# Side-chain swaps in a minibinder against a pRiA4b Orf3-like protein

The target was a bacterial plasmid pRiA4b Orf3-like domain-containing protein.

Target sequence: MSSFKLKLEELEVIVYSFKVALFYEKRIFRQIDMLGSQTLEDFHNVIFRAFDRFDEHLYSFYITQEAMKNIRKIVNSKEYSLPDEFDDNPFFPGKEKGNVTKTKIASLGLKEKEKLYYLFDFGDEWWHEITLLSTYNTKDETGFPKITKKASDSPDQYEYYEEE

Starting binder sequence: MLTKKEKYRKVVELLKEYYPKVDLGEDLAIRFVLWKVAKALNSESNEEKIKKLEREIRRRLKKFEGGDEVADKIKEILKQ

The two are predicted to dock like this:
């Protein structure tokens, strides 16, 4: 099987097709295709664009594999986030977190139908459920990450806009 | 005068003093506050930027006892 593996590595790469839905309103979702070599930071960037967000905030991914109905259970799972700017400071507390800038999609070990969760904006807490729908191979690595479906309009990032 | 790292450290120590049972690396409101403090320290500051930061921080600290006092003290640390 080594020759089969070499053929796959030389000719084609694996694409991961995700459904990204708002946790509290799952009718609002996006489908996004990503290369296995792309990072969780790349995933954040495309989700940010797919939901028409304009103001950057902190974000995290939580790898649960299972569907979770409870945020408390989600936050106990393996977390990936941006490193703190002062992360060389020994007094910073908290459990160890993965680094979204160095974590490739392929390294997550996801199987079809498995879940992970994405939190955008630690203040307003936009929670998303992400499902790996399928994988496929491609010879053409251009154009990824790719938004392949948008269901329903994006909510405004900030509510309570005043109109004249 | 204090360096950026020393100011950030003072903010973390202040949060530990007021909220010794809160995990500062896990609580989302605290992580937001520390993120905003770090951004302010890495940019050129003025009174208006510090005022805006104070409002954002104070809003997120409302769920904590003494949140107004902590927001005031963070503002003082940043003004040094």
């Amino acid at each position: 099987m080594s020759s089969f593996k070499l053929k796959l590595e030389e000719l084609e790469v694996i694409v991961y097709s995700f459904k990204v839905a708002l946790f509290y309103e799952k009718r609002i979702f996006r489908q996004i295709d990503m290369l296995g070599s792309q990072t969780l930071e790349d995933f954040h960037n495309v989700i940010f664009r797919a939901f028409d967000r304009f103001d950057e905030h902190l974000y995290s991914f939580y790898i649960t594999q299972e569907a979770m109905k409870n945020i408390r259970k989600i936050v106990n799972s393996k977390e990936y986030s941006l490193p703190d700017e002062f992360d060389d400071n020994p007094f910073f507390p908290g459990k160890e977190k993965g680094n979204v800038t160095k974590t490739k999609i392929a390294s997550l070990g996801l199987k079809e139908k498995e879940k992970l969760y994405y939190l955008f904006d630690f203040g307003d807490e936009w929670w998303h459920e992400i499902t790996l729908l399928s994988t496929y191979n491609t010879k053409d690595e251009t154009g990824f990450p790719k938004i392949t479906k948008k269901a329903s309009d994006s909510p405004d990032q900030y509510e309570y806009y005043e109109e004249e | 005068m204090l360096t950026k790292k020393e100011k950030y450290r003072k903010v973390v120590e202040l949060l530990k003093e007021y909220y010794p049972k809160v995990d500062l690396g896990e609580d989302l409101a605290i992580r937001f506050v520390l993120w905003k403090v770090a951004k302010a320290l890495n940019s050129e500051s003025n009174e208006e930027k510090i005022k805006k930061l104070e409002r954002e921080i104070r809003r997120r600290l409302k769920k904590f006892e003494g949140g107004d006092e902590v927001a005031d003290k963070i503002k003082e640390i940043l003004k040094q």

All structures and changes in binding were predicted by computation, and none was measured experimentally.

## Helix 2 beside the target's His57

The first design swapped the binder's phenylalanine 32 to glutamate, and predicted binding was much stronger. The ring had only grazed the target. Glutamate lay against the target's His57 and Phe122 and hydrogen-bonded to His57 and the backbone of Leu58 and Phe122, despite the nearby negative charge of Asp121. The binder's Lys39 and Lys52 also gained salt bridges to the target's Glu56 and Asp55, respectively. This became the working design.

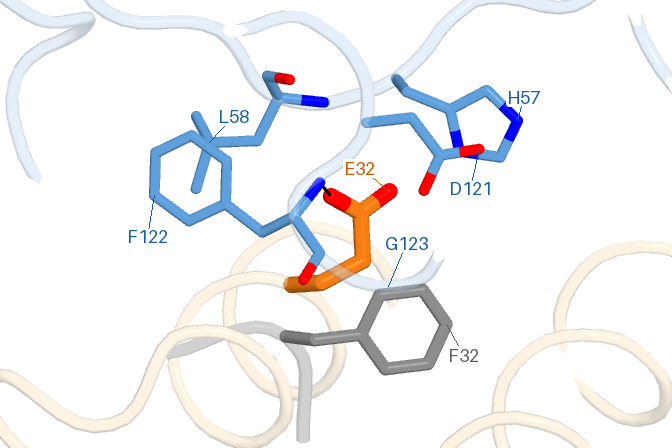
Phenylalanine 32 to glutamate, with the old side chain gray, the new one orange, and target residues including His57, Leu58 and Phe122 blue. Each close-up shows one of several predicted models, with close polar atoms joined by dashes; the text counts only contacts that most of the models share.

Changing glutamate 32 to glutamine sent computed binding sharply down. The amide kept the hydrogen bonds but no longer rested against the target's Phe122, a small difference that did not readily explain so large a loss. Glutamate stayed.

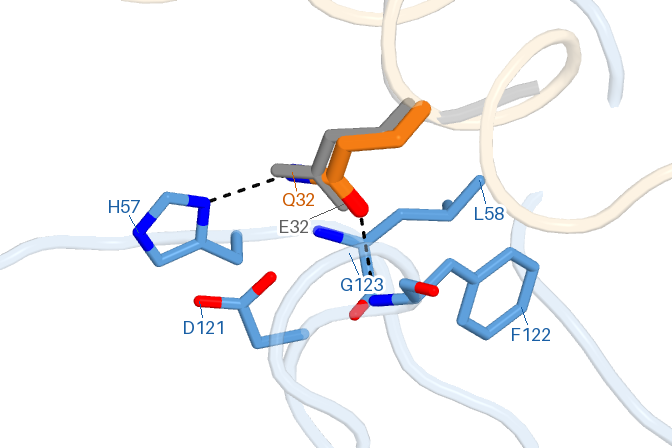
Glutamate 32 to glutamine, beside the target's His57, Leu58 and Phe122.

## Polar contacts across the helices

The next design combined arginine 9 to asparagine with glutamate 56 to tyrosine, and the modelled interface deteriorated. On helix 1, Asn9 turned a faint contact with the target's Asn89 into a hydrogen bond. On helix 3, Tyr56 removed a negative charge near the target's Asp55, but the binder's Lys52 lost its salt bridge to that aspartate. Neither swap could be blamed separately, and both were dropped.

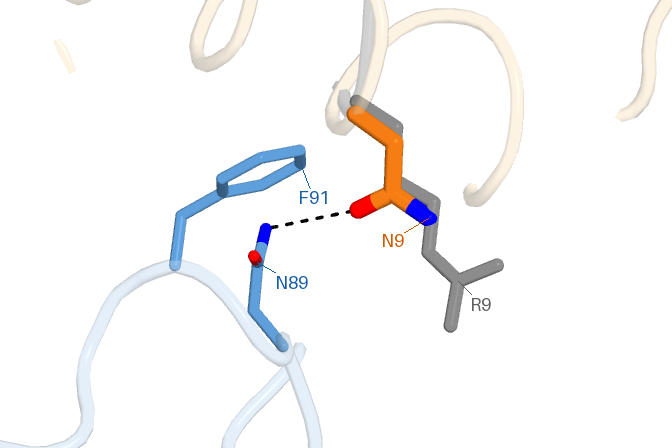
Arginine 9 to asparagine, near the target's Asn89 and Phe91.

Swapping glutamate 32 to valine left predicted binding essentially unchanged. Valine retained contact with the target's Phe122 while giving up glutamate's hydrogen bonds, which suggested that those bonds were dispensable when a compact side chain filled the site. The working design kept glutamate.

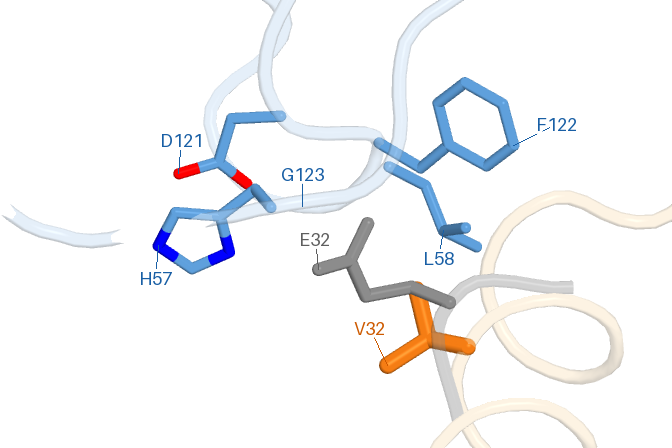
Glutamate 32 to valine, with the target's His57, Asp121 and Phe122.

## Helix 3 and the target's acidic loops

With arginine 59 changed to histidine, computed binding went down. Arginine had only brushed the target's Asp124, and histidine made no lasting contact. Losing a positive charge near an acidic loop may have mattered, although the direct contacts offered little explanation.

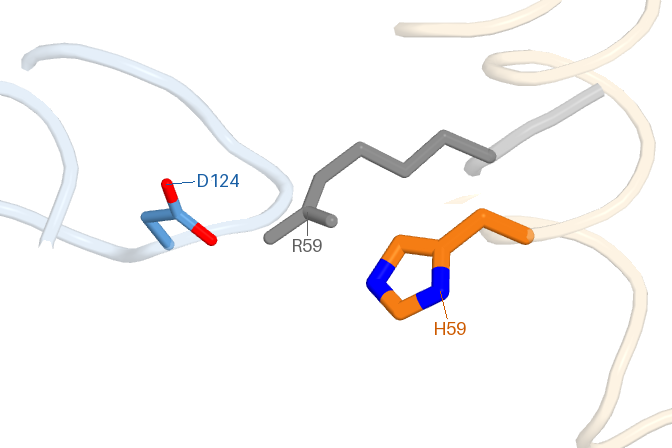
Arginine 59 to histidine, near the target's Asp124.

The swap of arginine 60 to lysine weakened predicted binding. Both side chains formed a salt bridge with the target's Asp121 and lay against its Gly123, so these contacts did not account for the difference. Both arginines remained in the working design.

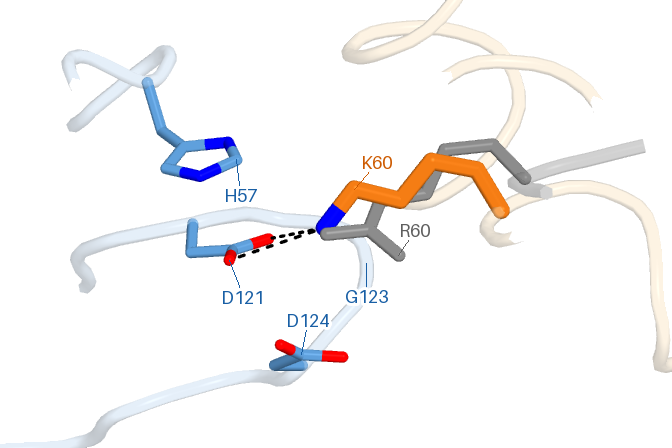
Arginine 60 to lysine, with the target's Asp121, Gly123 and Asp124.

Alanine 38 to glutamine was then paired with arginine 60 to asparagine, and the modelled interface improved. On helix 2, alanine had touched only the target's Phe86. The longer glutamine kept that contact, reached Asp84 and hydrogen-bonded to the backbone of Glu85. The binder's Asn60 meanwhile gave up the salt bridge to the target's Asp121. The new contacts may have outweighed that loss, but neither swap was tested alone. Both were carried forward.

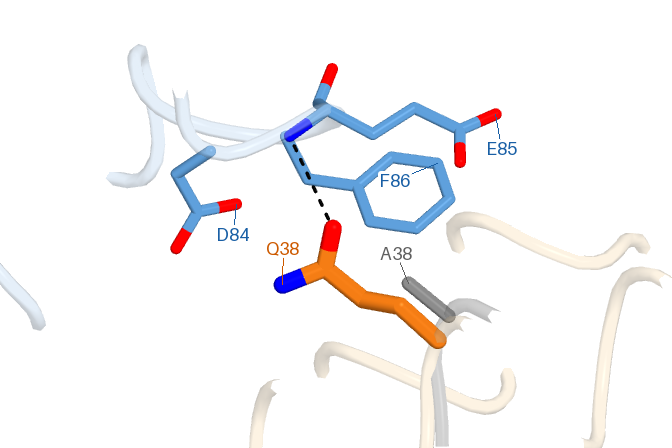
Alanine 38 to glutamine, beside the target's Asp84, Glu85 and Phe86.

## Around the target's Phe92 and Phe122

On helix 1, valine 12 to isoleucine made no appreciable difference to computed binding. The extra carbon extended contact to the target's Asn89 while preserving that with Phe92. The added contact brought no evident benefit, and valine was retained.

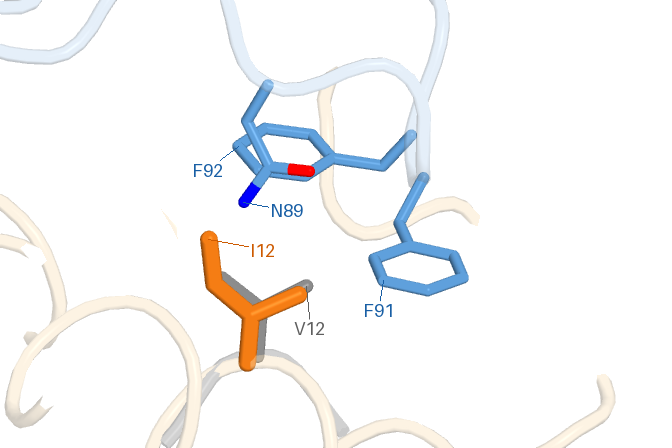
Valine 12 to isoleucine, with the target's Asn89, Phe91 and Phe92.

When glutamate 32 was changed to lysine, predicted binding became far weaker. Lysine formed a salt bridge with the target's Asp121 but abandoned the contacts with His57, Leu58 and Phe122. The binder's Lys36 also lost its hydrogen bond, and its Lys39 and Lys52 lost their salt bridges. Pairing with one target charge apparently disturbed the surrounding network, and the swap was discarded.

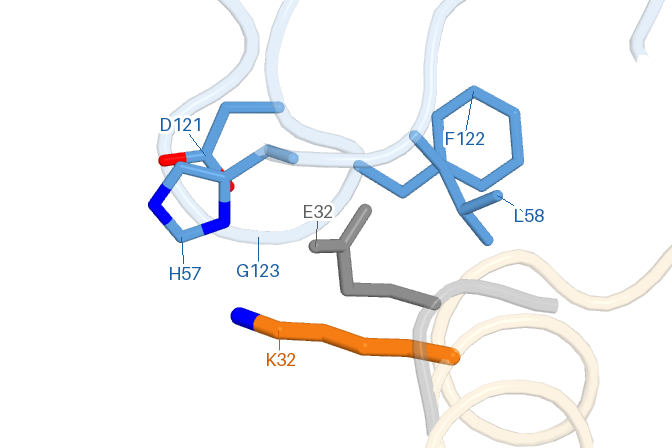
Glutamate 32 to lysine, among the target's His57, Asp121 and Phe122.

Near the start of helix 2, leucine 28 was swapped to phenylalanine, and computed binding went up. The ring kept leucine's contacts with the target's Leu119, Phe122 and Glu125 and also reached Trp127. A larger aromatic side chain probably filled this mostly hydrophobic patch more fully. Elsewhere, the binder's Arg9 gained a salt bridge to the target's Asp88, while its Glu32 lost the bond to the target's Leu58 backbone. Phe28 joined the working design.

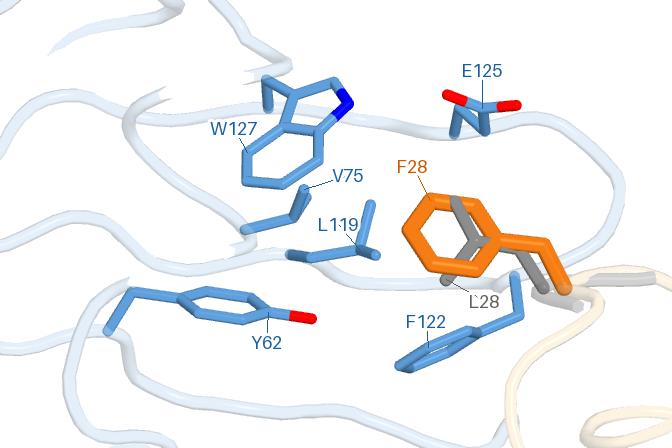
Leucine 28 to phenylalanine, with the target's Leu119, Phe122, Glu125 and Trp127.

In a design carrying phenylalanine 28 to asparagine and arginine 31 to aspartate, the modelled interface deteriorated severely. The binder could not be placed reliably, so its new contacts were unknown. The swaps removed both the ring on the hydrophobic patch and the arginine that had paired with the target's Glu79. Either loss could have contributed, and neither swap was kept.

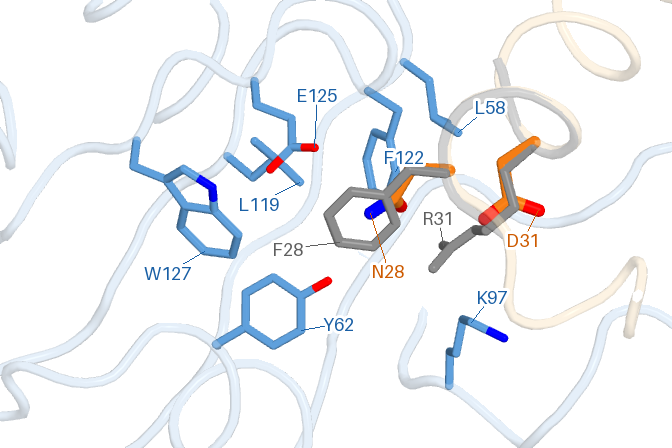
Phenylalanine 28 to asparagine and arginine 31 to aspartate, overlaid on the earlier design's pose near the target's Lys97, Phe122 and Trp127.

Glutamate 32 to methionine gave weaker predicted binding. Methionine still lay against the target's His57 and Phe122 but made no hydrogen bonds, and the binder's Lys36 and Lys52 lost their polar contacts. Since valine had been tolerated, methionine's length or flexibility seemed a likelier cause than its lack of polarity alone.

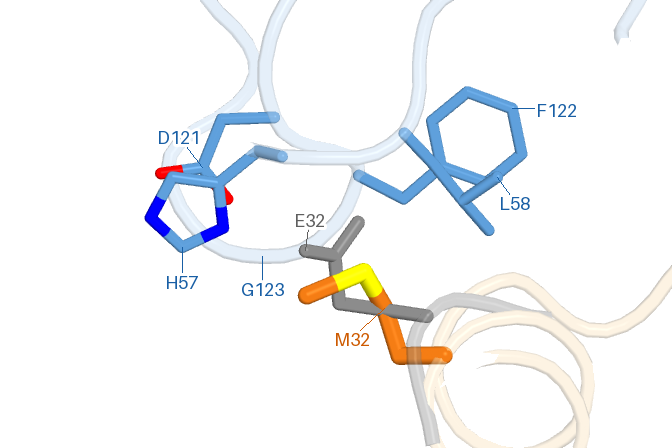
Glutamate 32 to methionine, beside the target's His57 and Phe122.

After a swap of arginine 31 to glutamate, computed binding fell steeply. Glutamate touched the target's Phe92 and Phe122 but could not replace the salt bridge to Glu79, and the binder's Tyr8 lost its hold on the target's Asp84. The site appeared to prefer a long, positive side chain, even with the target's Lys97 close by. Arg31 stayed.

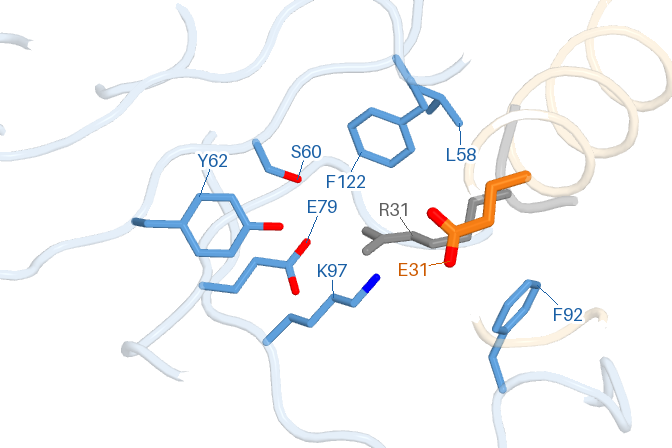
Arginine 31 to glutamate, with the target's Glu79, Phe92, Lys97 and Phe122.

Glutamate 32 to glutamine was tried again, now alongside Phe28, Gln38 and Asn60, and predicted binding held about level. This time glutamine stayed against the target's Phe122 and hydrogen-bonded to Asp121 instead of His57. The contrast with its earlier result suggested that a swap's effect depended on the rest of the binder. The working design retained glutamate.

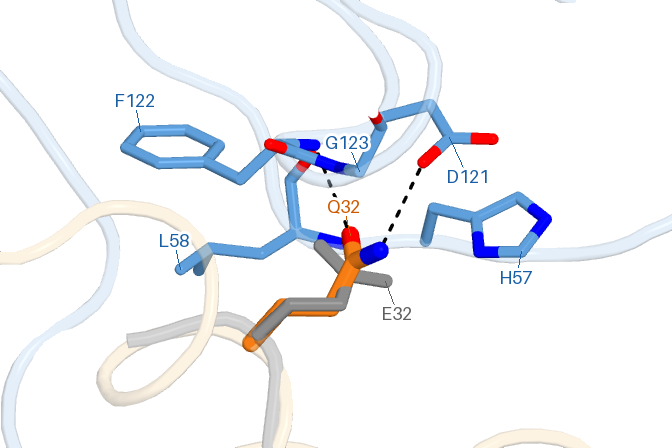
Glutamate 32 to glutamine, with the target's His57, Leu58, Asp121 and Phe122.

## The ends of helix 2 and the adjoining loop

Asparagine 42 to tyrosine, together with arginine 59 to histidine, lowered computed binding. Tyrosine replaced a hydrogen bond to the target's Glu85 with simple packing, and histidine scarcely reached the target's Asp124. The histidine swap had already been unfavorable alone, so tyrosine's share was uncertain. Both were set aside.

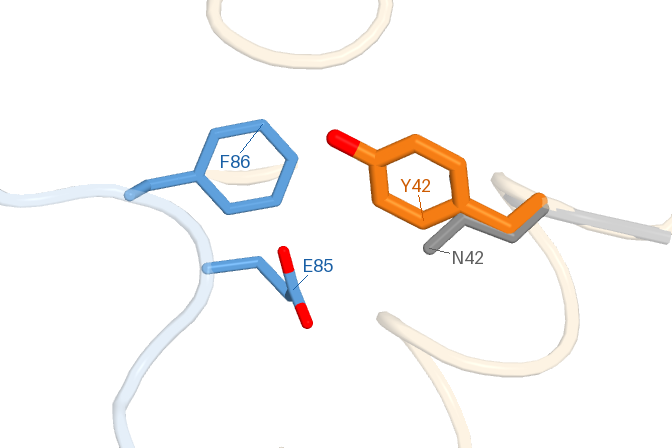
Asparagine 42 to tyrosine, beside the target's Glu85 and Phe86.

Another design joined glutamate 26 to glutamine with lysine 36 to arginine, and the modelled interface deteriorated markedly. In the binder's loop, Glu26 had formed a salt bridge with the target's Lys97 and a hydrogen bond to the Lys95 backbone, whereas neutral glutamine only skimmed both. Arg36 kept lysine's bond to the target's His57 and added one to the target's Glu56 backbone, but the binder's Glu32 stopped packing against the target's Phe122. The lost loop contacts were a plausible cause, though the swaps were not separated. Neither was adopted.

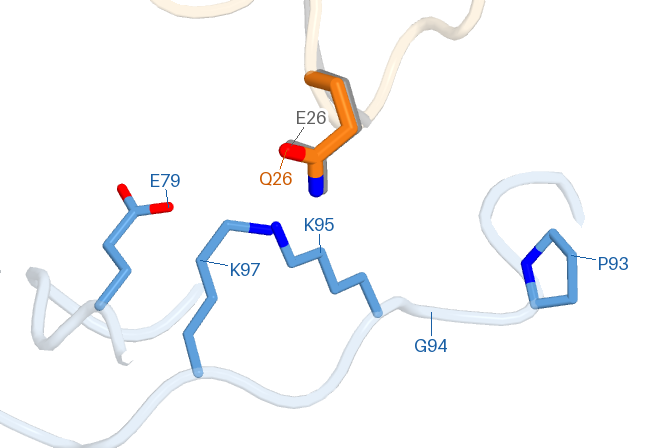
Glutamate 26 to glutamine, near the target's Glu79, Lys95 and Lys97.

## The interface as a whole

The best design carried leucine 28 to phenylalanine, phenylalanine 32 to glutamate, alanine 38 to glutamine and arginine 60 to asparagine. Its predicted binding was much stronger than that of the starting binder, and its interface was modelled with confidence.

Final binder sequence: MLTKKEKYRKVVELLKEYYPKVDLGEDFAIREVLWKVQKALNSESNEEKIKKLEREIRRNLKKFEGGDEVADKIKEILKQ

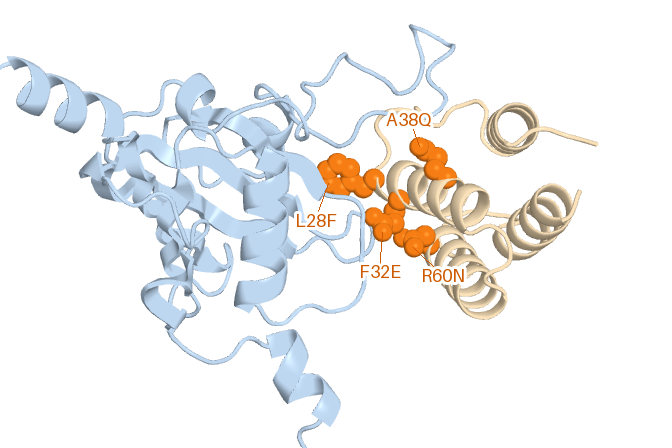
The final complex, with the target pale blue, the binder pale orange and the side chains that differ from the start as orange spheres.

The predictions favored an interface carried by the binder's helix 2: an aromatic ring at 28 reaching the target's Trp127, arginine at 31 paired with its Glu79, and glutamate at 32 against its His57 and Phe122, with valine a comparable alternative where tested. They also favored glutamine at 38 and asparagine at 60 as a pair, and probably an acidic residue at 26 facing the target's Lys97. The binder's Trp35 lay against the target's His57 and Leu58, and its Tyr8 against Phe86, but neither was varied.

The predictions argued against a negative charge at binder position 31, against phenylalanine, methionine or lysine at 32, and against histidine at 59 or lysine at 60. Glutamine at 32 was unreliable, tolerated in one design and costly in another.